Substitutions in a nanobody directed at an SCP2 domain

The target is an SCP2 domain-containing protein from Actinomycetota, and the sequence used here may represent just one domain of it. The site is a largely nonpolar helical surface with an adjoining strand and loops.

Target sequence: MAYFKDAQEVYDTLGKLFQDLASDEELAPKFRKADTIVRYEYREPESTITVRLQEGQPGDVDFGESDMEPEVVMSMEADTAHRFWLGQVNVTVALARGQIKARGPVAKILRLVPLTKPVFPRYKAQLESQGRTDLIEA

Starting nanobody (VHH) sequence: QLQLVESGGGLVQAGGSMRLSCAASGSAFTLVNGWHRQAPGKQRELVAAILMEDKYYDDSVKGRFTISRDNTKNTVYLQMNSLKVEDTAVYYCARVAFDNNPMKYYWGQGTQVTVSS

Structure prediction before any mutation:
Amino acid sequence: MAYFKDAQEVYDTLGKLFQDLASDEELAPKFRKADTIVRYEYREPESTITVRLQEGQPGDVDFGESDMEPEVVMSMEADTAHRFWLGQVNVTVALARGQIKARGPVAKILRLVPLTKPVFPRYKAQLESQGRTDLIEA
Amino acid sequence: QLQLVESGGGLVQAGGSMRLSCAASGSAFTLVNGWHRQAPGKQRELVAAILMEDKYYDDSVKGRFTISRDNTKNTVYLQMNSLKVEDTAVYYCARVAFDNNPMKYYWGQGTQVTVSS
């Protein structure tokens, strides 16, 4: 049913992905141009990841409680987030079906969407290096 | 407050064509336009959607249905060609729009499409 049994598994997979992206020499500069703080609120399991994407700031990533004030909040099941970062989710479909919900300035949200596609192969490679090919074959 | 009104449904013979229209009144920034359908005894399903320039079609209608919009009329269309009996359903237009900072979903009342063999 669910890919993840608890929030720690989410942090070990999706959380690690976001930490590595926030410090990536190639991709992090592109994400920082969004100039925002994004909070991902996941369900089943309940988990929260907050990411700073701002020029001239550290690429902080918090799991759970965070003192960062998000401008953009994305809400979805953890399984939807997992499939999204594997490149298996059409964002137009997910939005149309209510699988992904967003709160925040629409211009910032639209700017973030095209930045995600180069990440998909990184998440798959990360899961392989973690010995979690079970998460690739849903 | 955004309101959506469908029109253009009715009875059509298999192999025929029909165009549905969805006119919107009110003001909100629309992120996604969509067409859903619900056949008797089935769950409502997404048929087609458009976000900016990206279009999605369900596999069952791909190549036969076209979603389009006319921003000057605030209207979204679904052109349905080569209709099949299994396309019989109530068709609903929907919008995902921002009205003061959470996303909201707006639905029309639905229009019946009946395809006879």

Numbering runs sequentially along each chain and follows no antibody scheme. Residues belong to the nanobody unless identified as the target's. All structures and binding outcomes here are computed predictions, unsupported by affinity measurements.

At the start, V32, L46, L51 and Y56 lie against the helix spanning target V91 to R97. F29, M52 and F98 meet the patch formed by target V106, I109 and L110, and L31 bridges the two surfaces. In CDR3, N101 and M103 form backbone hydrogen bonds with target G104 and A102, respectively. Each trial modifies the best design so far, the incumbent, and is compared with it.

Trial 1 makes A49R in CDR2, where alanine only grazes target T92 and A96. The variant ranks far worse and is discarded. It yields no reliable model of the complex, so its contacts are unknown. A long, charged side chain probably fits poorly so close to the helix.

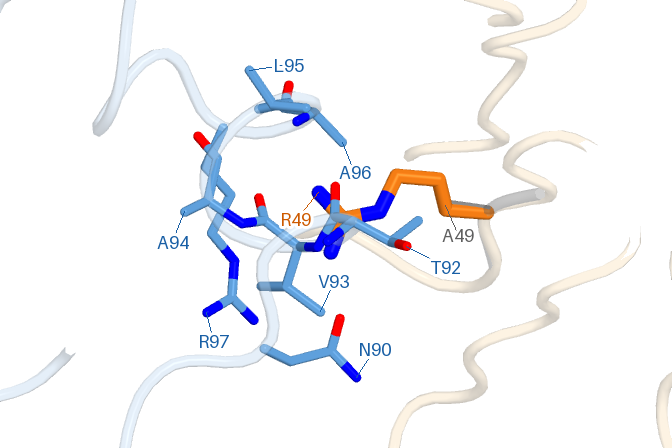
A49R, overlaid on the earlier design's pose near target T92 and A96, with the old side chain gray, the new one orange and target residues blue. Each close-up shows one of several predicted models, with close polar atoms joined by dashes; the description keeps to bonds found in a majority of the models.

Trial 2 makes F29H in CDR1, replacing a ring that rests on target V106 and L110. Predicted affinity is essentially unchanged, and the incumbent keeps F29. Histidine retains only the contact with target V106, suggesting that the other is dispensable at this position.

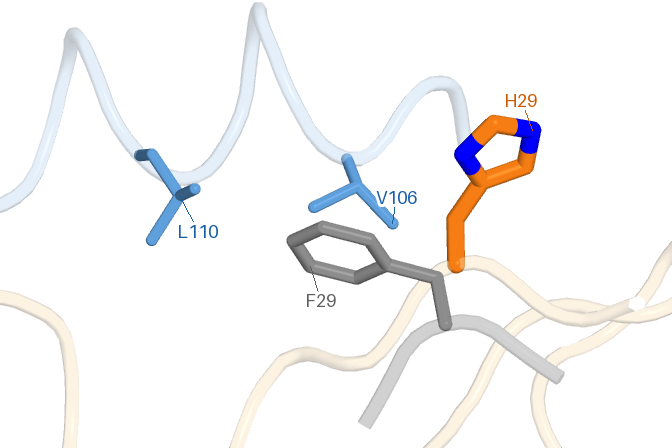
F29H beside target V106 and L110.

Trial 3 combines D54N, P102E and M103W. D54 in CDR2 lightly touches target T92, and P102 in CDR3 brushes target A102 and R103. M103, besides its backbone bond, packs against target L95, K101 and A102. The combination is predicted to diminish binding and is dropped. N54 remains marginal, and E102 makes no lasting contact. W103 shifts onto target A102, R103 and V106, trading the original backbone bond for a hydrogen bond to the backbone of target G104. F29 loses both its contacts, and F98 leaves target A102. The bulky indole may displace its neighbors, although its effect is not isolated.

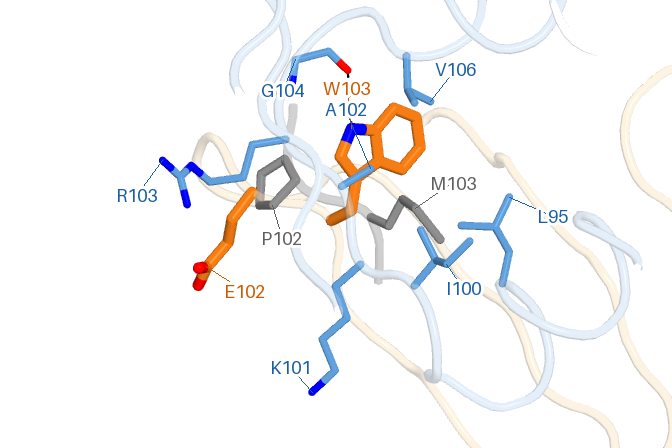
M103W and P102E near target L95, K101, A102, R103, G104 and V106.

Trial 4 makes M52F in CDR2, where methionine lies against target L110. Predicted affinity is higher, and the variant becomes the incumbent. Phenylalanine has the same partner, so no new contact explains the gain. Its rigid ring may cover the leucine better while giving up less flexibility on binding.

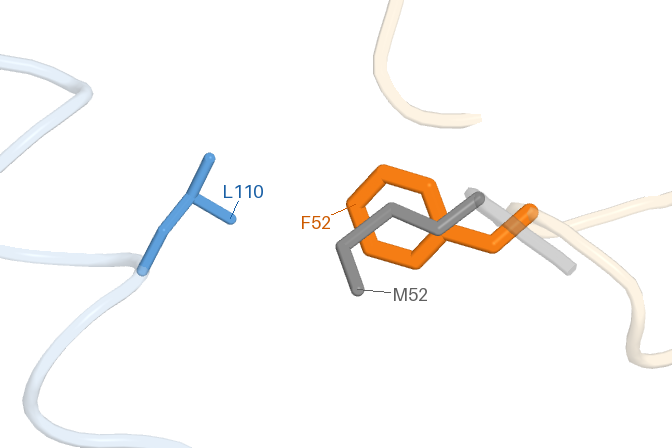
M52F beside target L110.

Trial 5 pairs A28L with L51M. A28 in CDR1 has no persistent partner, while L51 in CDR2 rests on target T92. The pair is predicted to stabilize the complex, and both substitutions are carried forward. L28 also stays clear of the target, but M51 reaches target V91, T92 and L95. Unbranched methionine plausibly follows the helical surface more closely, though either substitution could contribute.

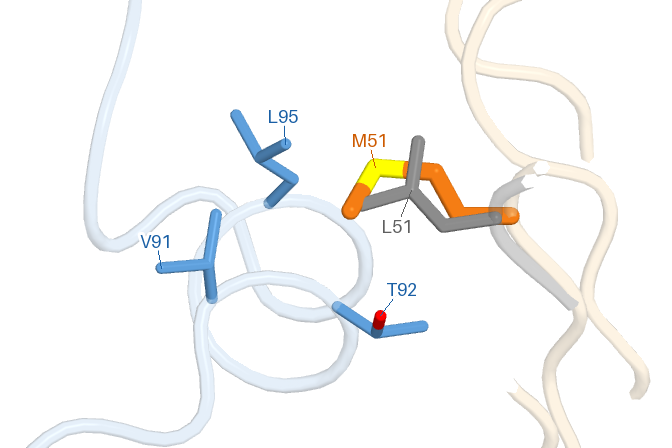
L51M with target V91, T92 and L95.

Trial 6 combines Y56N, M103Q and Y105T. Y56 in CDR2 covers target V93, and M103 still meets target L95, K101 and A102. Y105 in CDR3 hydrogen bonds to the backbone of target L95 and G98 and lies against both, as well as target K101. The variant is predicted to bind far more weakly and is set aside. N56 keeps target V93 and adds a hydrogen bond to target N90, whereas T105 disengages. Q103 touches target K101 and bonds to the backbone of target A102, but the backbone-to-backbone pairing is gone. Positions 31, 51 and 103 all lose target L95, and F98 exchanges target V106 for target A102. A polar amide at 103 may disrupt the nonpolar cluster around that leucine.

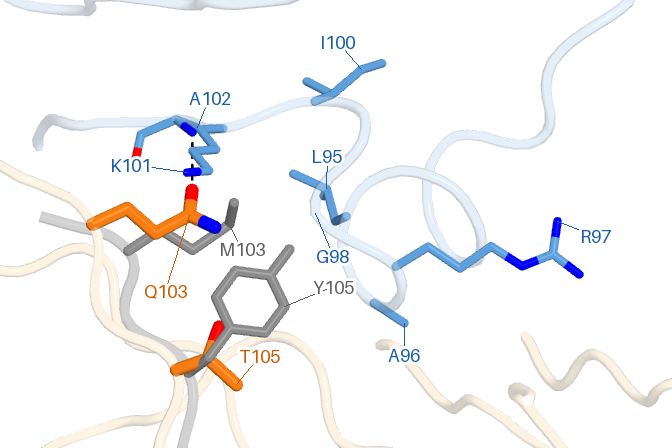
M103Q and Y105T near target L95, G98, K101 and A102.

Trial 7 makes only Y56N and Y105T, replacing the tyrosines on target V93 and on target L95, G98 and K101. It ranks about level with the incumbent, which stays. Again N56 bonds to target N90 and T105 has no stable contact. Either the contacts of Y105 are worth little or the new bond offsets their loss. Because trial 6 differs only by M103Q, that substitution accounts for the large penalty in this background.

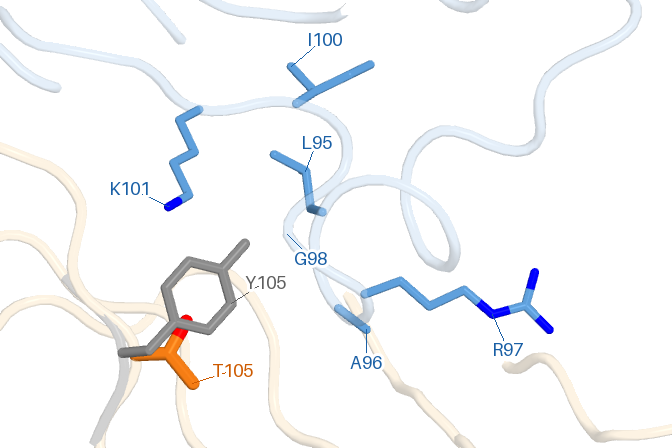
Y105T near target L95, G98 and K101.

Trial 8 combines V32M, M51L and M103I. V32 in CDR1 sits against target L95 and A96, M51 against target V91, T92 and L95, and M103 between target L95 and the strand. Predicted affinity is much lower, and none is kept. M32 adds target T92, while L51 loses target V91. I103 preserves its backbone bond and packing with target A102 but loses target L95 and K101. Elsewhere, F52 gains target A107 and R111, while F29, L46 and F98 lose target V106, R97 and I109, respectively. Shorter, branched isoleucine may lack the reach of methionine, but the three substitutions cannot be judged separately.

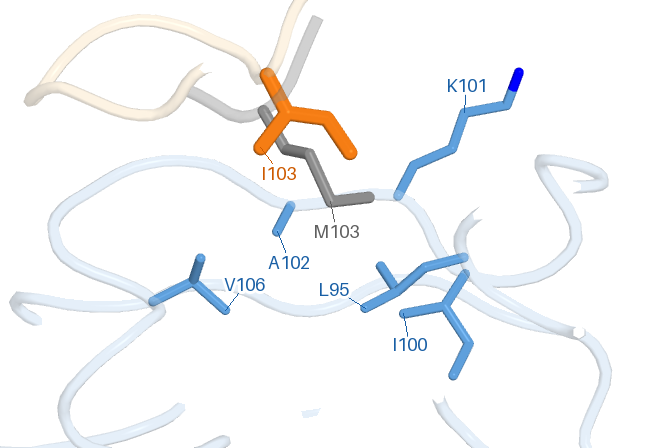
M103I with target L95, K101, A102 and V106.

Trial 9 makes F52R, replacing the ring on target L110. The substitution is predicted to destabilize the complex, so F52 remains. Arginine finds no lasting partner. Methionine and phenylalanine both engage this leucine, and the charged group probably prefers solvent to such a nonpolar surface.

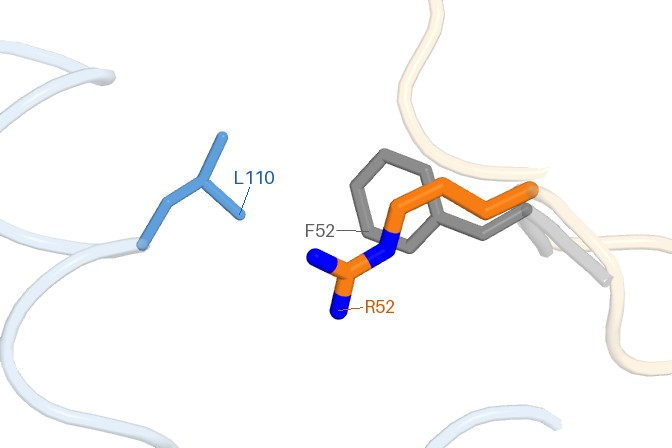
F52R beside target L110.

Trial 10 pairs V32F with F98I. V32 touches target L95 and A96, and F98 in CDR3 lies on target V106 and I109. This design ranks far worse and is not retained. F32 contacts target T92 and A96, while I98 contacts target V106 and A107. L31 also leaves target L95, and N101 loses both its backbone bond and its packing with target G104. Extra bulk at 32, the missing ring at 98, or both may alter how the loops sit.

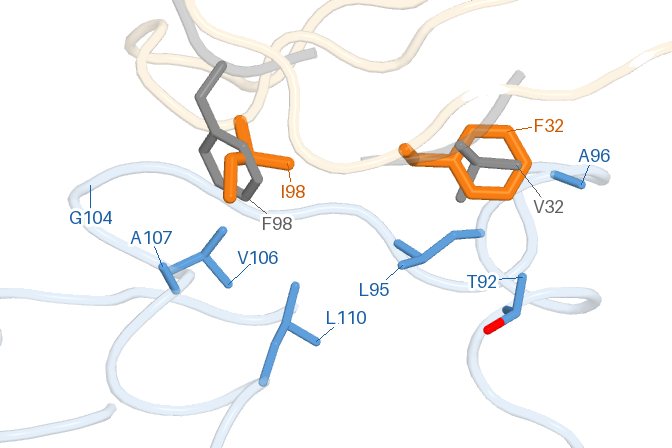
F98I and V32F among target T92, L95, A96, G104, V106 and A107.

Trial 11 makes Y56D and Y105E, at the tyrosines that meet target V93 and target L95, G98 and K101. The pair is predicted to diminish binding sharply, and the incumbent stands. D56 touches target V93 and bonds to target N90, just as asparagine does, while E105 only skims target R97 and G98. These contacts hardly explain the difference from trial 7. Charge is a possible cause, since carboxylates are costly to remove from water without a well-placed positive partner.

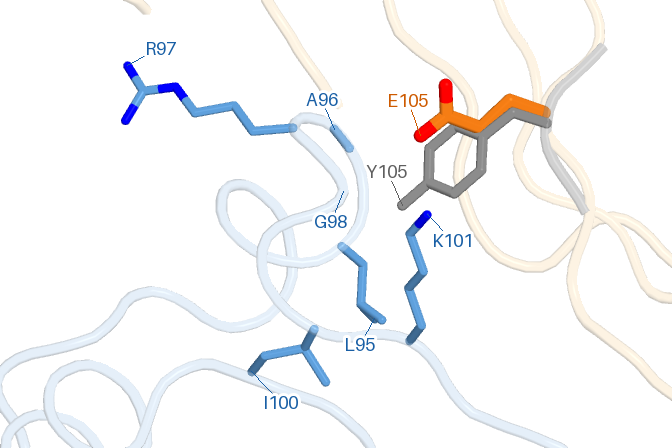
Y105E near target L95, R97, G98 and K101.

Trial 12 makes I50L in CDR2, where isoleucine has only glancing contact with target T92. The ranking scarcely moves, and I50 is kept. Leucine is equally peripheral, which probably explains why exchanging these isomers matters so little.

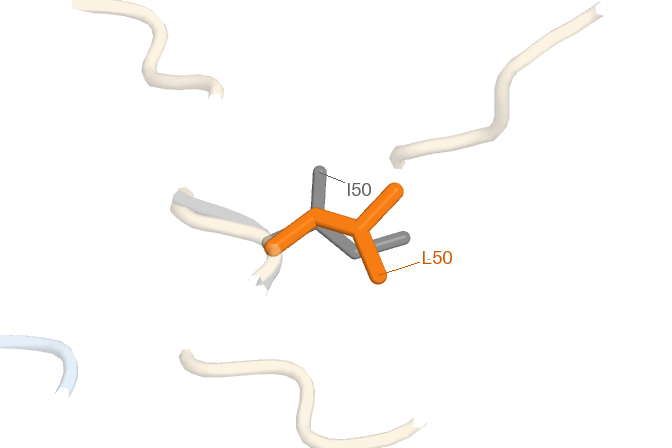
I50L, with no target residue near enough to be drawn.

Trial 13 pairs F98Y with Y105H. F98 covers target V106 and I109, and Y105 engages target L95, G98 and K101. Predicted affinity is lower, and neither is adopted. Y98 hydrogen bonds to the backbone of target G104 and V106 and touches both, but leaves target I109. H105 bonds to the backbone of target L95 and A96. L31 gains target L110, and F52 gains target A107 and R111. However, F29 loses target V106, L46 loses target R97, and N101 loses its backbone bond to target G104. The added hydroxyl may compete with that pairing, although histidine could share responsibility. New hydrogen bonds need not repay the interactions they displace.

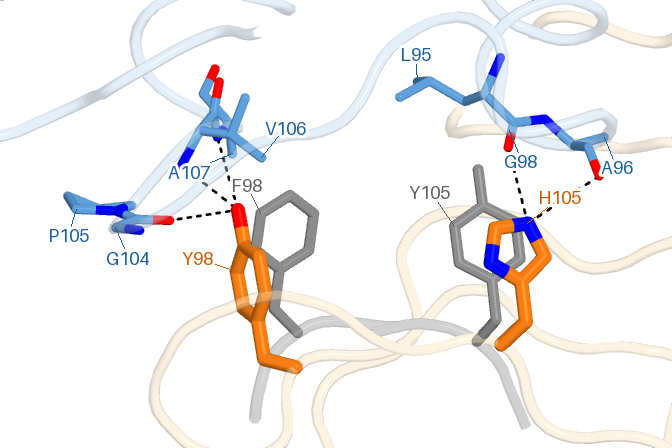
Y105H and F98Y with target L95, A96, G104 and V106.

Trial 14 combines A49V, F52L and F98Q. A49 grazes target T92 and A96, F52 covers target L110, and F98 rests on target V106 and I109. Much weaker binding is predicted, and the variant is discarded. V49 now packs against both its target neighbors, but L52 disengages, and Q98 exchanges nonpolar packing for a bond to the backbone of target G104. N101 loses that glycine entirely, Y105 stops packing against target L95, and L31 gains target V106. Removing both rings from the nonpolar patch is a likely cause, though crowding at 49 cannot be excluded.

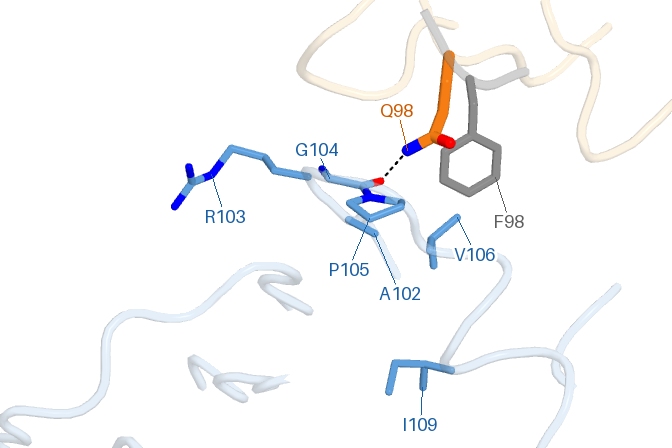
F98Q near target G104, V106 and I109.

Trial 15 combines Y56N, P102I and Y105T. Y56 lies on target V93, P102 brushes target A102 and R103, and Y105 meets target L95, G98 and K101. Together they are predicted to boost binding, and all three enter the incumbent. N56 bonds to target N90 while keeping target V93, T105 has no persistent partner, and I102 touches the strand as lightly as proline does. Comparison with trial 7 assigns the gain to P102I in this background, yet its contacts offer no explanation. Releasing proline's backbone constraint may let the neighboring N101 and M103 settle more favorably.

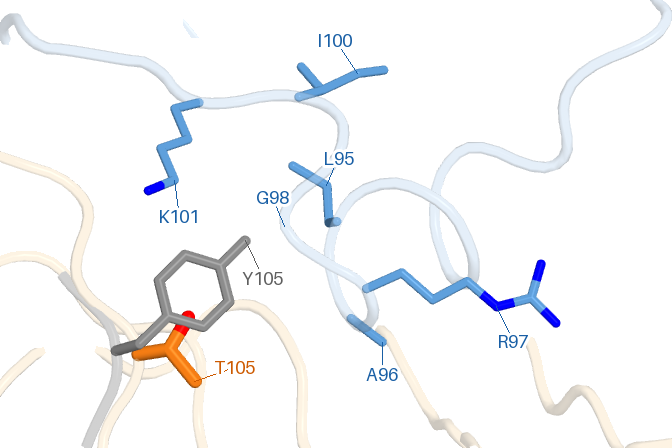
Y105T alongside target L95, G98 and K101.

The best design overall is that of trial 15, carrying A28L, L51M, M52F, Y56N, P102I and Y105T. It ranks far better than the start, and its confidently modeled interface also includes a hydrogen bond from D54 to target T92.

Final sequence: QLQLVESGGGLVQAGGSMRLSCAASGSLFTLVNGWHRQAPGKQRELVAAIMFEDKNYDDSVKGRFTISRDNTKNTVYLQMNSLKVEDTAVYYCARVAFDNNIMKTYWGQGTQVTVSS

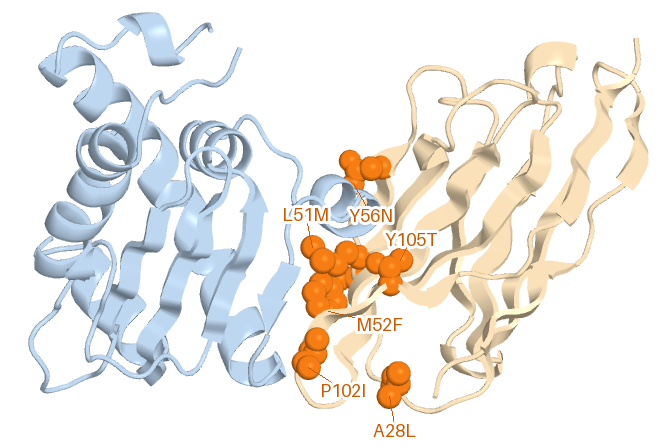
The whole final complex, with the target pale blue, the nanobody pale orange and side chains that differ from the start as orange spheres.

Against this target, the predictions favor closely fitted nonpolar packing beside a backbone-paired CDR3. Phenylalanines at 52 and 98 suit the patch of target V106, I109 and L110, while position 29 accepts phenylalanine or histidine. L31, V32, L46 and M51 supply nonpolar side chains to the helix around target L95. Methionine is preferred at 103, where it reaches that leucine while its backbone and that of N101 pair with target A102 and G104. At the margins, neutral asparagine at 56 and threonine at 105 are tolerated together, and isoleucine at 102 is favored alongside them.

The predictions disfavor arginine at 49 or 52, glutamine at 103, and acidic residues at 56 and 105 together. With less certainty, because these substitutions come only in combinations, they also argue against enlarging V32, replacing F98, or putting tryptophan or isoleucine at 103.